Design review of an antibody Fv against a bacterial histidine phosphatase family protein

The target is a bacterial protein of the histidine phosphatase family, or possibly one domain of it. The site is made mostly of loops, with some helical residues, and mixes nonpolar patches with acidic and basic side chains.

Target sequence: MADDQPPSAPVVIYLTRHAEKNSGPDPALSERGLLRARNIATMLRRAGIAHIYATPFRRAHQTAEALALRMSLTVESYDPGAQAAFARHLLALGGNALVVGHTDTLPELISLLGGTPGMPFLETDFDRVYQLVVAADGLVTTTLLASLP

Starting design: VH: EVQLQESGPSLVKPSQTLSLTCSVTGDSITSDKWSWIRKFPGNKLEYMGYIDPFGQTYYHPSLKSRISITRDTSKNQHYLQLSSVTTEDTATYYCANFIGEYWGEGTLVTVSA VL: DIVLTQSPATLSVTPGDSVSLSCRASQSIDISLHWYQQKSHESPRLLIKYILMRESGIPSRFSGSGSGTDFTLSINSVETEDFGMYFCQQSYSSSVTFGGGTKLEIK

Predicted starting complex, target first:
Amino acid sequence: MADDQPPSAPVVIYLTRHAEKNSGPDPALSERGLLRARNIATMLRRAGIAHIYATPFRRAHQTAEALALRMSLTVESYDPGAQAAFARHLLALGGNALVVGHTDTLPELISLLGGTPGMPFLETDFDRVYQLVVAADGLVTTTLLASLP
Amino acid sequence: EVQLQESGPSLVKPSQTLSLTCSVTGDSITSDKWSWIRKFPGNKLEYMGYIDPFGQTYYHPSLKSRISITRDTSKNQHYLQLSSVTTEDTATYYCANFIGEYWGEGTLVTVSA
Amino acid sequence: DIVLTQSPATLSVTPGDSVSLSCRASQSIDISLHWYQQKSHESPRLLIKYILMRESGIPSRFSGSGSGTDFTLSINSVETEDFGMYFCQQSYSSSVTFGGGTKLEIK
């Protein structure tokens, strides 16, 4: 008899650029950026986030920190130079994730996950939140959401 | 450990096609983007192009009419073809992964009649 | 085409000096700036990727900083093995480019 169990629940991966930042080398988030980071935490509080990743930049980690504190999770660093391996890791991990990256790295990562990155980022695009729903059969649905300022 | 090795001719005549092979061991070529870079006399580097995990290629605009990068995933190799070479294509040719964590030793290719 | 302008073209120093090498991009390249060393008769060697991420095996005297269009490679207490060429490279555009290089030489 063929397996007639319902398919496994999809894995949902959320991807966003770091929020607004100050100037300078490896800058922290600005006051606007900190507010956006808190609003992302509110937005995703019921999304079942089990894993949080950011590139090893202060602004990327800080964008994820409000959600991480709220969910009692740590923000894990990932290497933006090894995105094919990271995409495979995310797809194998089991459980929903938030990933914080950059304008120049996120489109490729979204594509590696099977999603659709759409239009390139403008320098002022801080509010894109990509929701990738990865079904058990590998079909990926991309929805572009917006975080509040 | 990942290792790269270039192979191919060291001398090519003008108007011919330069063909080089990069053999990769220690990783699958579908796990990264793989590049060709050349160094001219005078210590100038040119990033010629790369092939991504999906097989899509990206080339330096000055080379687009003459360059082809391909791969054979069963042999774990990627290839450079540069057509219609001139003496200005004399350079040391390197294969590398995209961000240059791993490099071949380089091979000097001289274009000369 | 994104142009990377490195300065100075040549930097003459005594071992033990601390130095900074500049790379300026013709447009913003976010984090996609990498630094390489190349000594005579050797392949290039990645030092720093994505502005500030030091590669495994690279001494801690090398560090990177910057954002947007202005980037710096710093070498604290130059050692004799550090002399050679230094290149920055951007990977922001699919038309990847290198800077023109800085030669670090003994005074």
């Amino acid at each position: 008899m063929a397996d007639d169990q319902p398919p496994s629940a999809p894995v949902v991966i959320y991807l966003t650029r770091h929020a607004e930042k100050n100037s300078g080398p490896d800058p922290a988030l600005s006051e606007r950026g900190l507010l956006r980071a808190r609003n992302i935490a509110t937005m995703l509080r019921r999304a079942g986030i089990a894993h949080i990743y950011a590139t090893p930049f202060r602004r990327a980690h800080q964008t994820a920190e409000a959600l991480a504190l709220r969910m009692s999770l740590t923000v894990e660093s990932y290497d933006p130079g090894a995105q094919a391996a990271f995409a495979r890791h995310l797809l194998a991990l089991g459980g929903n994730a938030l990933v914080v990256g950059h304008t120049d790295t996120l489109p490729e990562l979204i594509s590696l996950l099977g999603g659709t990155p759409g239009m390139p980022f403008l320098e002022t695009d801080f509010d894109r939140v990509y929701q990738l729903v990865v079904a058990a059969d590998g079909l990926v649905t991309t929805t572009l959401l917006a975080s509040l300022p | 450990e990942v290792q790269l090795q270039e192979s191919g001719p060291s001398l090519v005549k003008p108007s011919q096609t330069l063909s080089l092979t990069c053999s990769v061991t220690g990783d699958s070529i579908t796990s990264d983007k793989w590049s060709w870079i050349r160094k001219f006399p005078g210590n100038k580097l040119e990033y010629m192009g790369y092939i991504d995990p999906f097989g899509q290629t990206y080339y330096h605009p000055s080379l687009k009419s003459r360059i082809s990068i391909t791969r054979d995933t069963s042999k774990n190799q990627h290839y450079l073809q540069l057509s219609s070479v001139t003496t200005e294509d004399t350079a040391t040719y390197y294969c590398a992964n995209f961000i240059g964590e791993y490099w071949g030793e380089g091979t000097l290719v001289t274009v000369s009649a | 085409d994104i142009v990377l302008t490195q300065s100075p073209a040549t930097l003459s120093v005594t071992p033990g000096d601390s130095v900074s090498l500049s790379c300026r991009a013709s447009q913003s390249i976010d984090i996609s700036l990498h630094w390489y060393q190349q000594k005579s008769h050797e392949s290039p060697r990645l030092l720093i990727k994505y502005i500030l991420m030091r590669e495994s095996g690279i001494p801690s005297r090398f560090s990177g900083s910057g954002s947007g269009t202005d980037f710096t490679l710093s070498i604290n207490s130059v050692e004799t093995e550090d002399f050679g060429m230094y290149f920055c490279q951007q990977s922001y555009s699919s038309s990847v480019t290198f800077g023109g290089g800085t030669k670090l030489e003994i005074k």

Binder residues are marked HC for the heavy chain or LC for the light chain, and numbering is sequential along each chain. All structures and outcomes are computed rather than measured, with each change in binding reflecting how a structure prediction model rates that mutant's interface.

At the start, the light chain makes most of the contacts. CDR-L1 lies against target H102 to T105, while CDR-L2 covers the area around target F57 and P80. HC K33 and HC F54 reach target E108 and L112 on a helix.

1. LC K49P + LC Y92F is predicted to be severely damaging. In the starting design, framework residue LC K49 forms a salt bridge with target D79, and LC Y92 in CDR-L3 rests against target D104. The mutant cannot be placed reliably on the target. Proline removes the charge and may distort the approach to CDR-L2, while phenylalanine removes only a hydroxyl, but their effects cannot be separated.

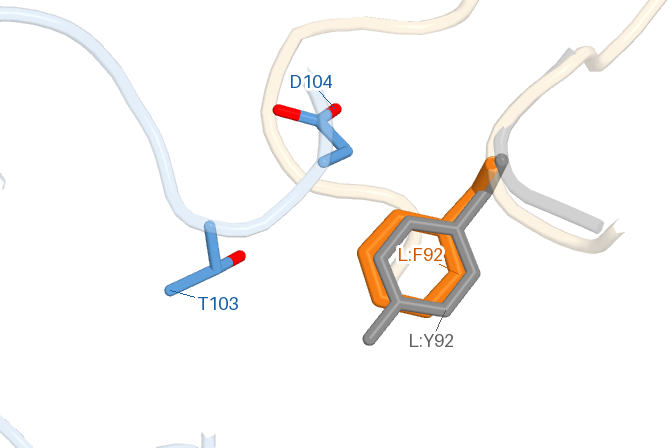
LC Y92F beside target T103 and D104, with the old side chain in gray, the new one in orange and target residues in blue. The close-ups each come from a single predicted structure, whose polar contacts are dashed; only those that persist from model to model count as bonds in the text.

2. With LC I31N, predicted affinity decreases sharply. This CDR-L1 isoleucine nestles among target F57, P80, H102 and T105, and its backbone hydrogen bonds to target D104. No dependable binding mode emerges with asparagine, whose polar amide is probably a poor match for this largely nonpolar pocket.

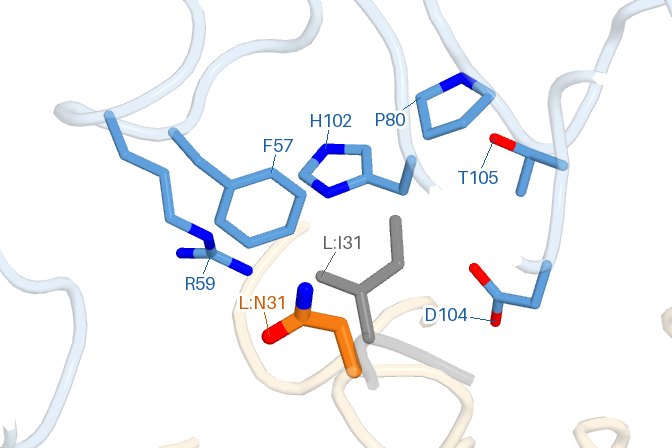
LC I31N among target F57, P80, H102 and T105.

3. LC S32K is expected to be a far weaker binder. The serine, also in CDR-L1, hydrogen bonds to target D104 through both its backbone and its hydroxyl. Lysine could in principle pair with that aspartate, but the model finds no convincing complex. The likely reason is that a long side chain cannot reproduce the close fit of serine.

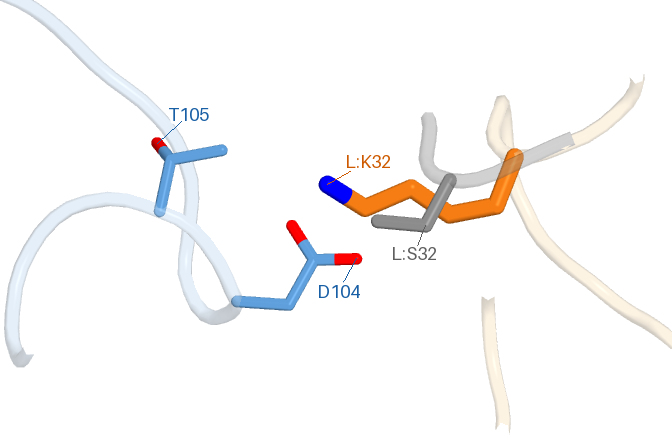
LC S32K next to target D104 and T105.

4. LC D30I + LC M53Y is predicted to impair binding greatly. LC D30 in CDR-L1 has a salt bridge to target R59 and hydrogen bonds to target T103, while LC M53 in CDR-L2 lies across target P56, D79 and P80. Isoleucine cannot make those polar contacts, and tyrosine is bulkier and stiffer than methionine. The mutant's placement is uncertain, and either replacement could be responsible.

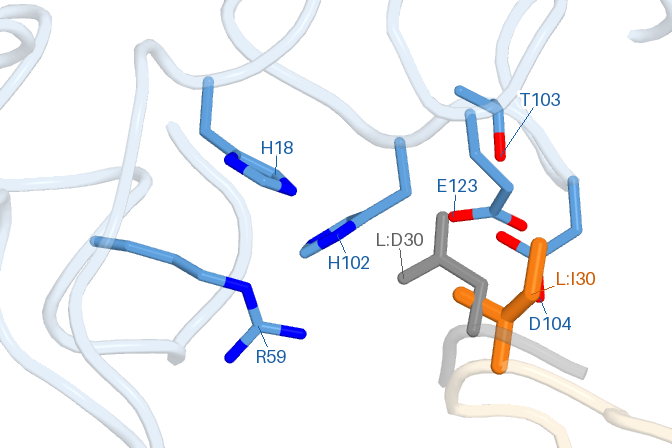
LC D30I near target R59, T103 and D104.

5. HC P53Y is predicted to be advantageous and becomes the best design so far. The proline in CDR-H2 only grazes target L112, whereas tyrosine spreads over target A84, E108 and L112. Its broad ring appears to cover helical surface that proline leaves mostly unused.

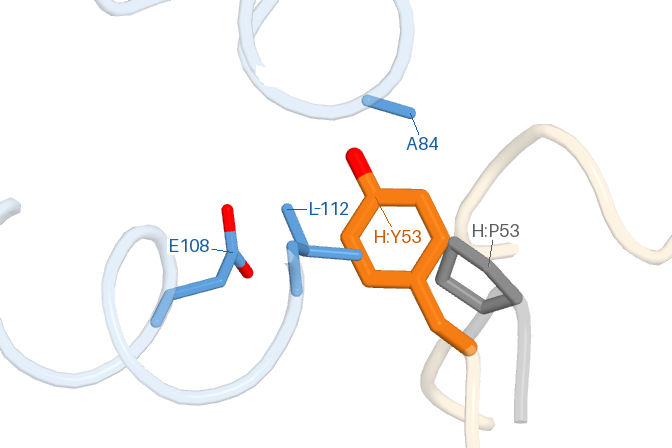
HC P53Y with target A84, E108 and L112.

6. HC K33R, made on the design carrying HC Y53, is expected to reduce affinity. Both lysine and arginine form a salt bridge from CDR-H1 to target E108, so the contacts do not explain the loss. The larger guanidinium group may simply fit less comfortably.

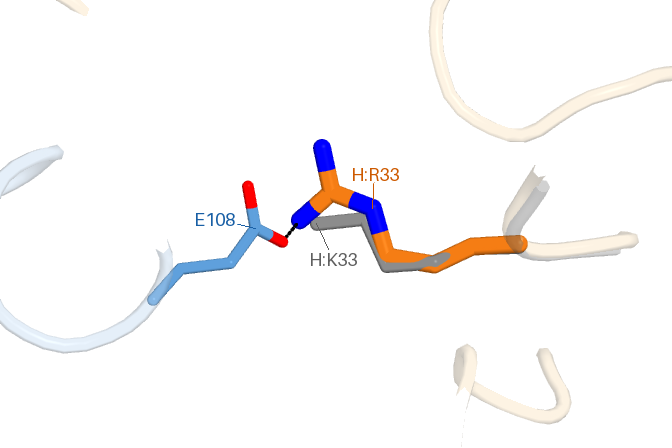
HC K33R opposite target E108.

7. Predicted affinity decreases with LC I31E. Glutamate still touches target F57 and H102 and gains a salt bridge to target R59, but loses contact with target P80. Elsewhere, LC Y92 gains a hydrogen bond to target E123, and LC D30 loses its bond to target T103. The cost of putting a charge in a nonpolar pocket probably outweighs the new polar contacts.

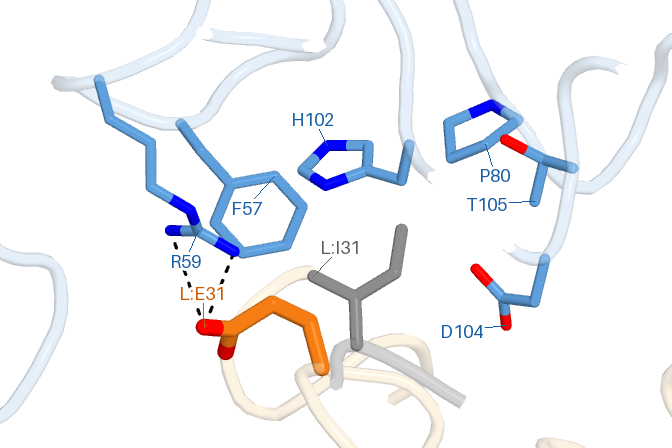
LC I31E among target F57, R59, P80 and H102.

8. LC Y50H + LC L52W is predicted to be tolerated, with no clear gain, and is not kept. In CDR-L2, LC H50 stays against target P80 but gives up the tyrosine's hydrogen bond to that residue's backbone and its contact with target G81. LC W52 keeps the leucine's contact with target F57 and adds target P56. LC D30 also shifts its hydrogen bond from target T103 to H102. Gains and losses may cancel, though neither replacement is tested alone.

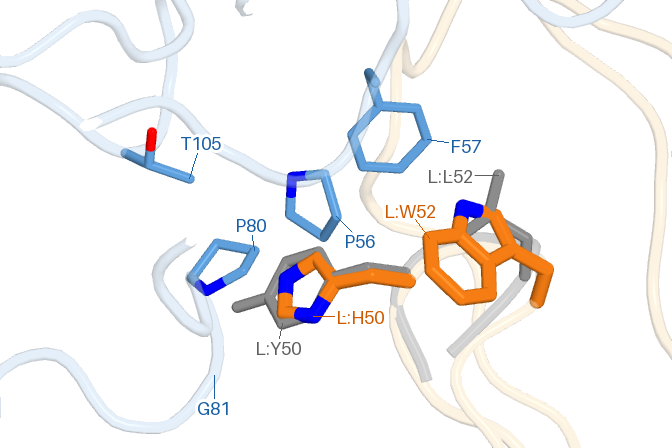
LC Y50H + LC L52W with target P56, F57, P80 and G81.

9. HC Y53R is predicted to be highly damaging. Arginine makes a salt bridge with target E108, but the tyrosine's packing against target A84, E108 and L112 disappears. Neighbouring HC F54 also loses its hold on target S111 and L112. This patch seems to need nonpolar coverage more than another charge pair.

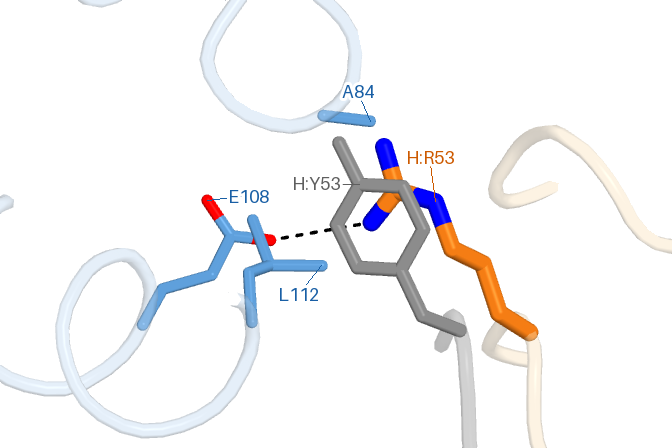
HC Y53R beside target A84, E108 and L112.

10. LC M53P is expected to be a weaker binder. Methionine touches target P56, D79 and P80, whereas proline makes no lasting contact. LC Y50 loses its hydrogen bond to the target P80 backbone, and LC D30 switches from target T103 to H102. Those hydrogen bond changes also occur in the tolerated mutant 8, so lost packing or a constrained CDR-L2 backbone is the likelier cause.

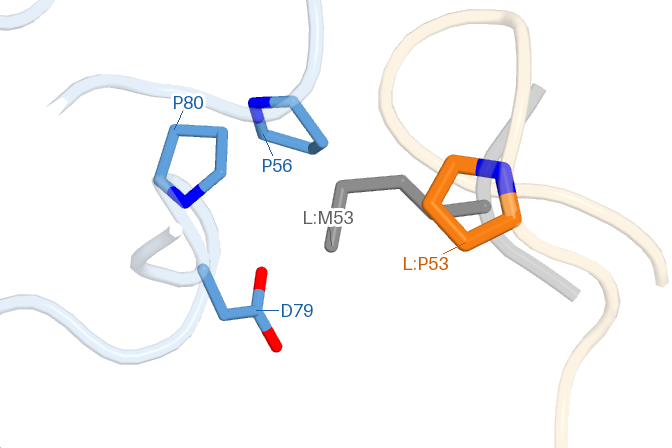
LC M53P with target P56, D79 and P80.

11. LC I31V leaves predicted affinity about the same, and isoleucine stays. Valine retains target F57 and H102 but no longer reaches target P80, and the bond between LC D30 and target T103 is lost. LC I31E shares both losses, which suggests that its penalty comes from charge and that nonpolar character matters more here than exact size.

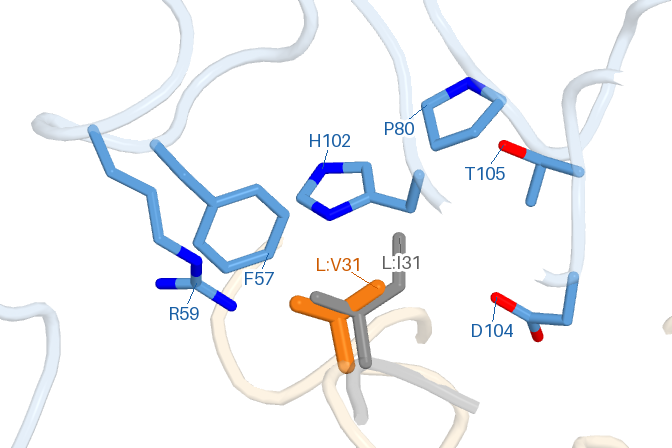
LC I31V among target F57, P80 and H102.

12. HC Y53K + LC D30N is expected to reduce affinity drastically. Lysine removes the ring that covers target A84, E108 and L112, and asparagine removes the charge that pairs with target R59. No reliable complex is available to show the new contacts. The result for HC Y53R makes lysine a plausible culprit, but the contribution of LC D30N remains unknown.

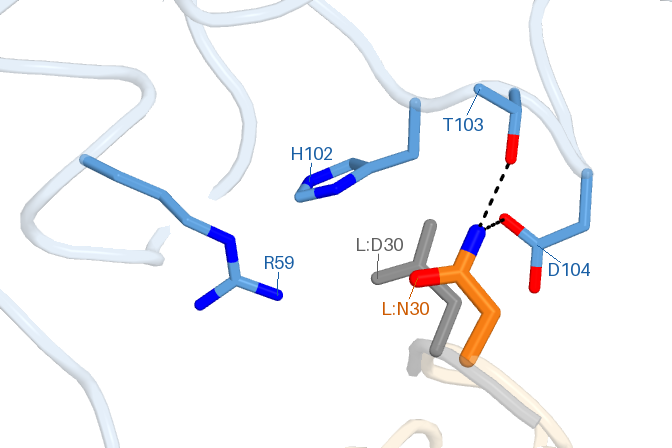
LC D30N near target R59, H102, T103 and D104.

13. LC S28A is predicted to be tolerated, with essentially no change, and is not carried forward. This CDR-L1 serine only brushes target E123, and alanine has no persistent contact. The hydroxyl appears to contribute little at the rim of the interface.

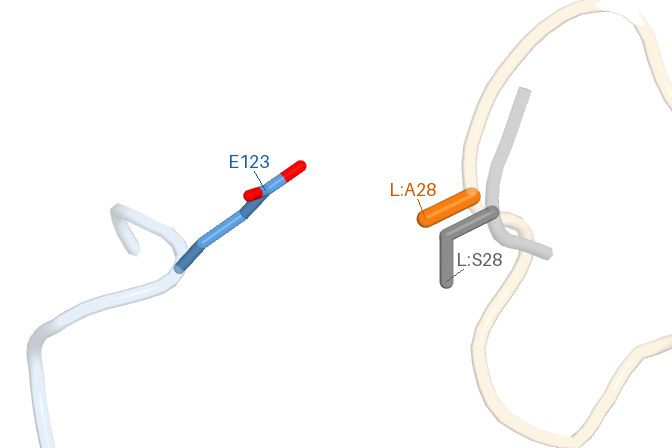
LC S28A near target E123.

14. Predicted affinity increases with LC D30E, which joins HC Y53 in the best design so far. Aspartate pairs with target R59 and hydrogen bonds to target T103, while glutamate forms a salt bridge with target R17 instead. Both sit against the like-charged target D104. The extra methylene may let the carboxylate reach a better-placed partner.

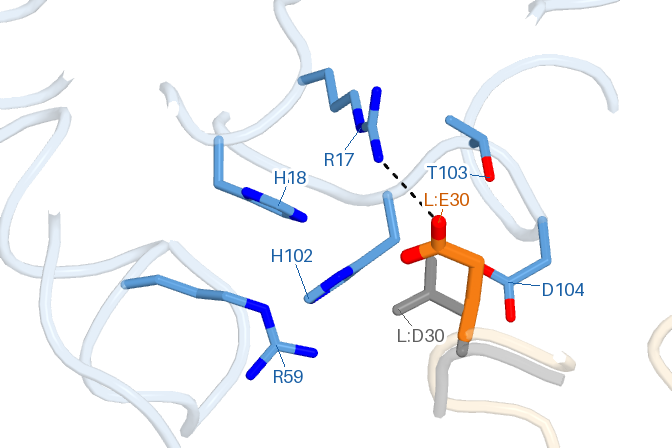
LC D30E with target R17, R59, T103 and D104.

15. LC L33F + LC L52F is predicted to improve binding further, and both replacements are kept. LC L52 touches target D26 and F57, whereas LC F52 lies against target P56 and F57, and LC Y50 also picks up contact with target F57. Neither residue at LC position 33 contacts the target consistently, so any effect there is presumably indirect, perhaps through loop support. Better aromatic packing is a reasonable explanation, but the gain belongs to the pair.

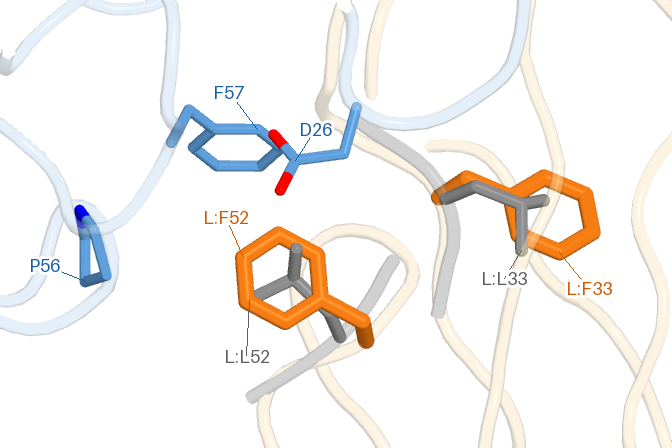
LC L33F + LC L52F with target D26, P56 and F57.

The best design overall carries HC P53Y + LC D30E + LC L33F + LC L52F. It is expected to be a much stronger binder than the starting design, and its interface is modelled with confidence.

Final design: VH: EVQLQESGPSLVKPSQTLSLTCSVTGDSITSDKWSWIRKFPGNKLEYMGYIDYFGQTYYHPSLKSRISITRDTSKNQHYLQLSSVTTEDTATYYCANFIGEYWGEGTLVTVSA VL: DIVLTQSPATLSVTPGDSVSLSCRASQSIEISFHWYQQKSHESPRLLIKYIFMRESGIPSRFSGSGSGTDFTLSINSVETEDFGMYFCQQSYSSSVTFGGGTKLEIK

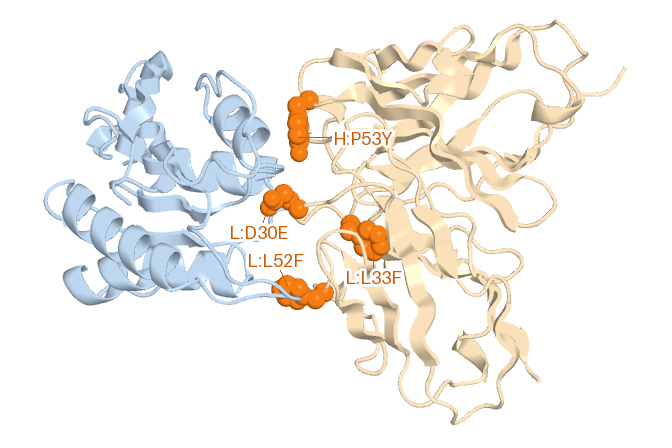
The whole final complex, with the target in pale blue, the binder in pale orange and side chains that differ from the start as orange spheres.

The predictions favor a light chain that covers target P56, F57 and P80 with nonpolar and aromatic side chains. That means isoleucine or valine at LC position 31, supported by LC Y50 and LC M53, with LC F52 and LC F33 taken together. Around this core, they favor glutamate at LC position 30 to reach target R17 and a small hydrogen bonding residue, LC S32, against target D104. Lysine is preferred to arginine at HC position 33 opposite target E108. LC K49 is worth keeping opposite target D79, although it is only ever replaced as part of a pair. On the helical patch around target L112, the predictions favor the aromatic rings of HC Y53 and HC F54.

The replacements to avoid are polar or charged residues at LC position 31, lysine at LC position 32, proline at LC position 53 and basic residues at HC position 53. Where a new salt bridge comes at the expense of nonpolar packing on this target, predicted affinity decreases.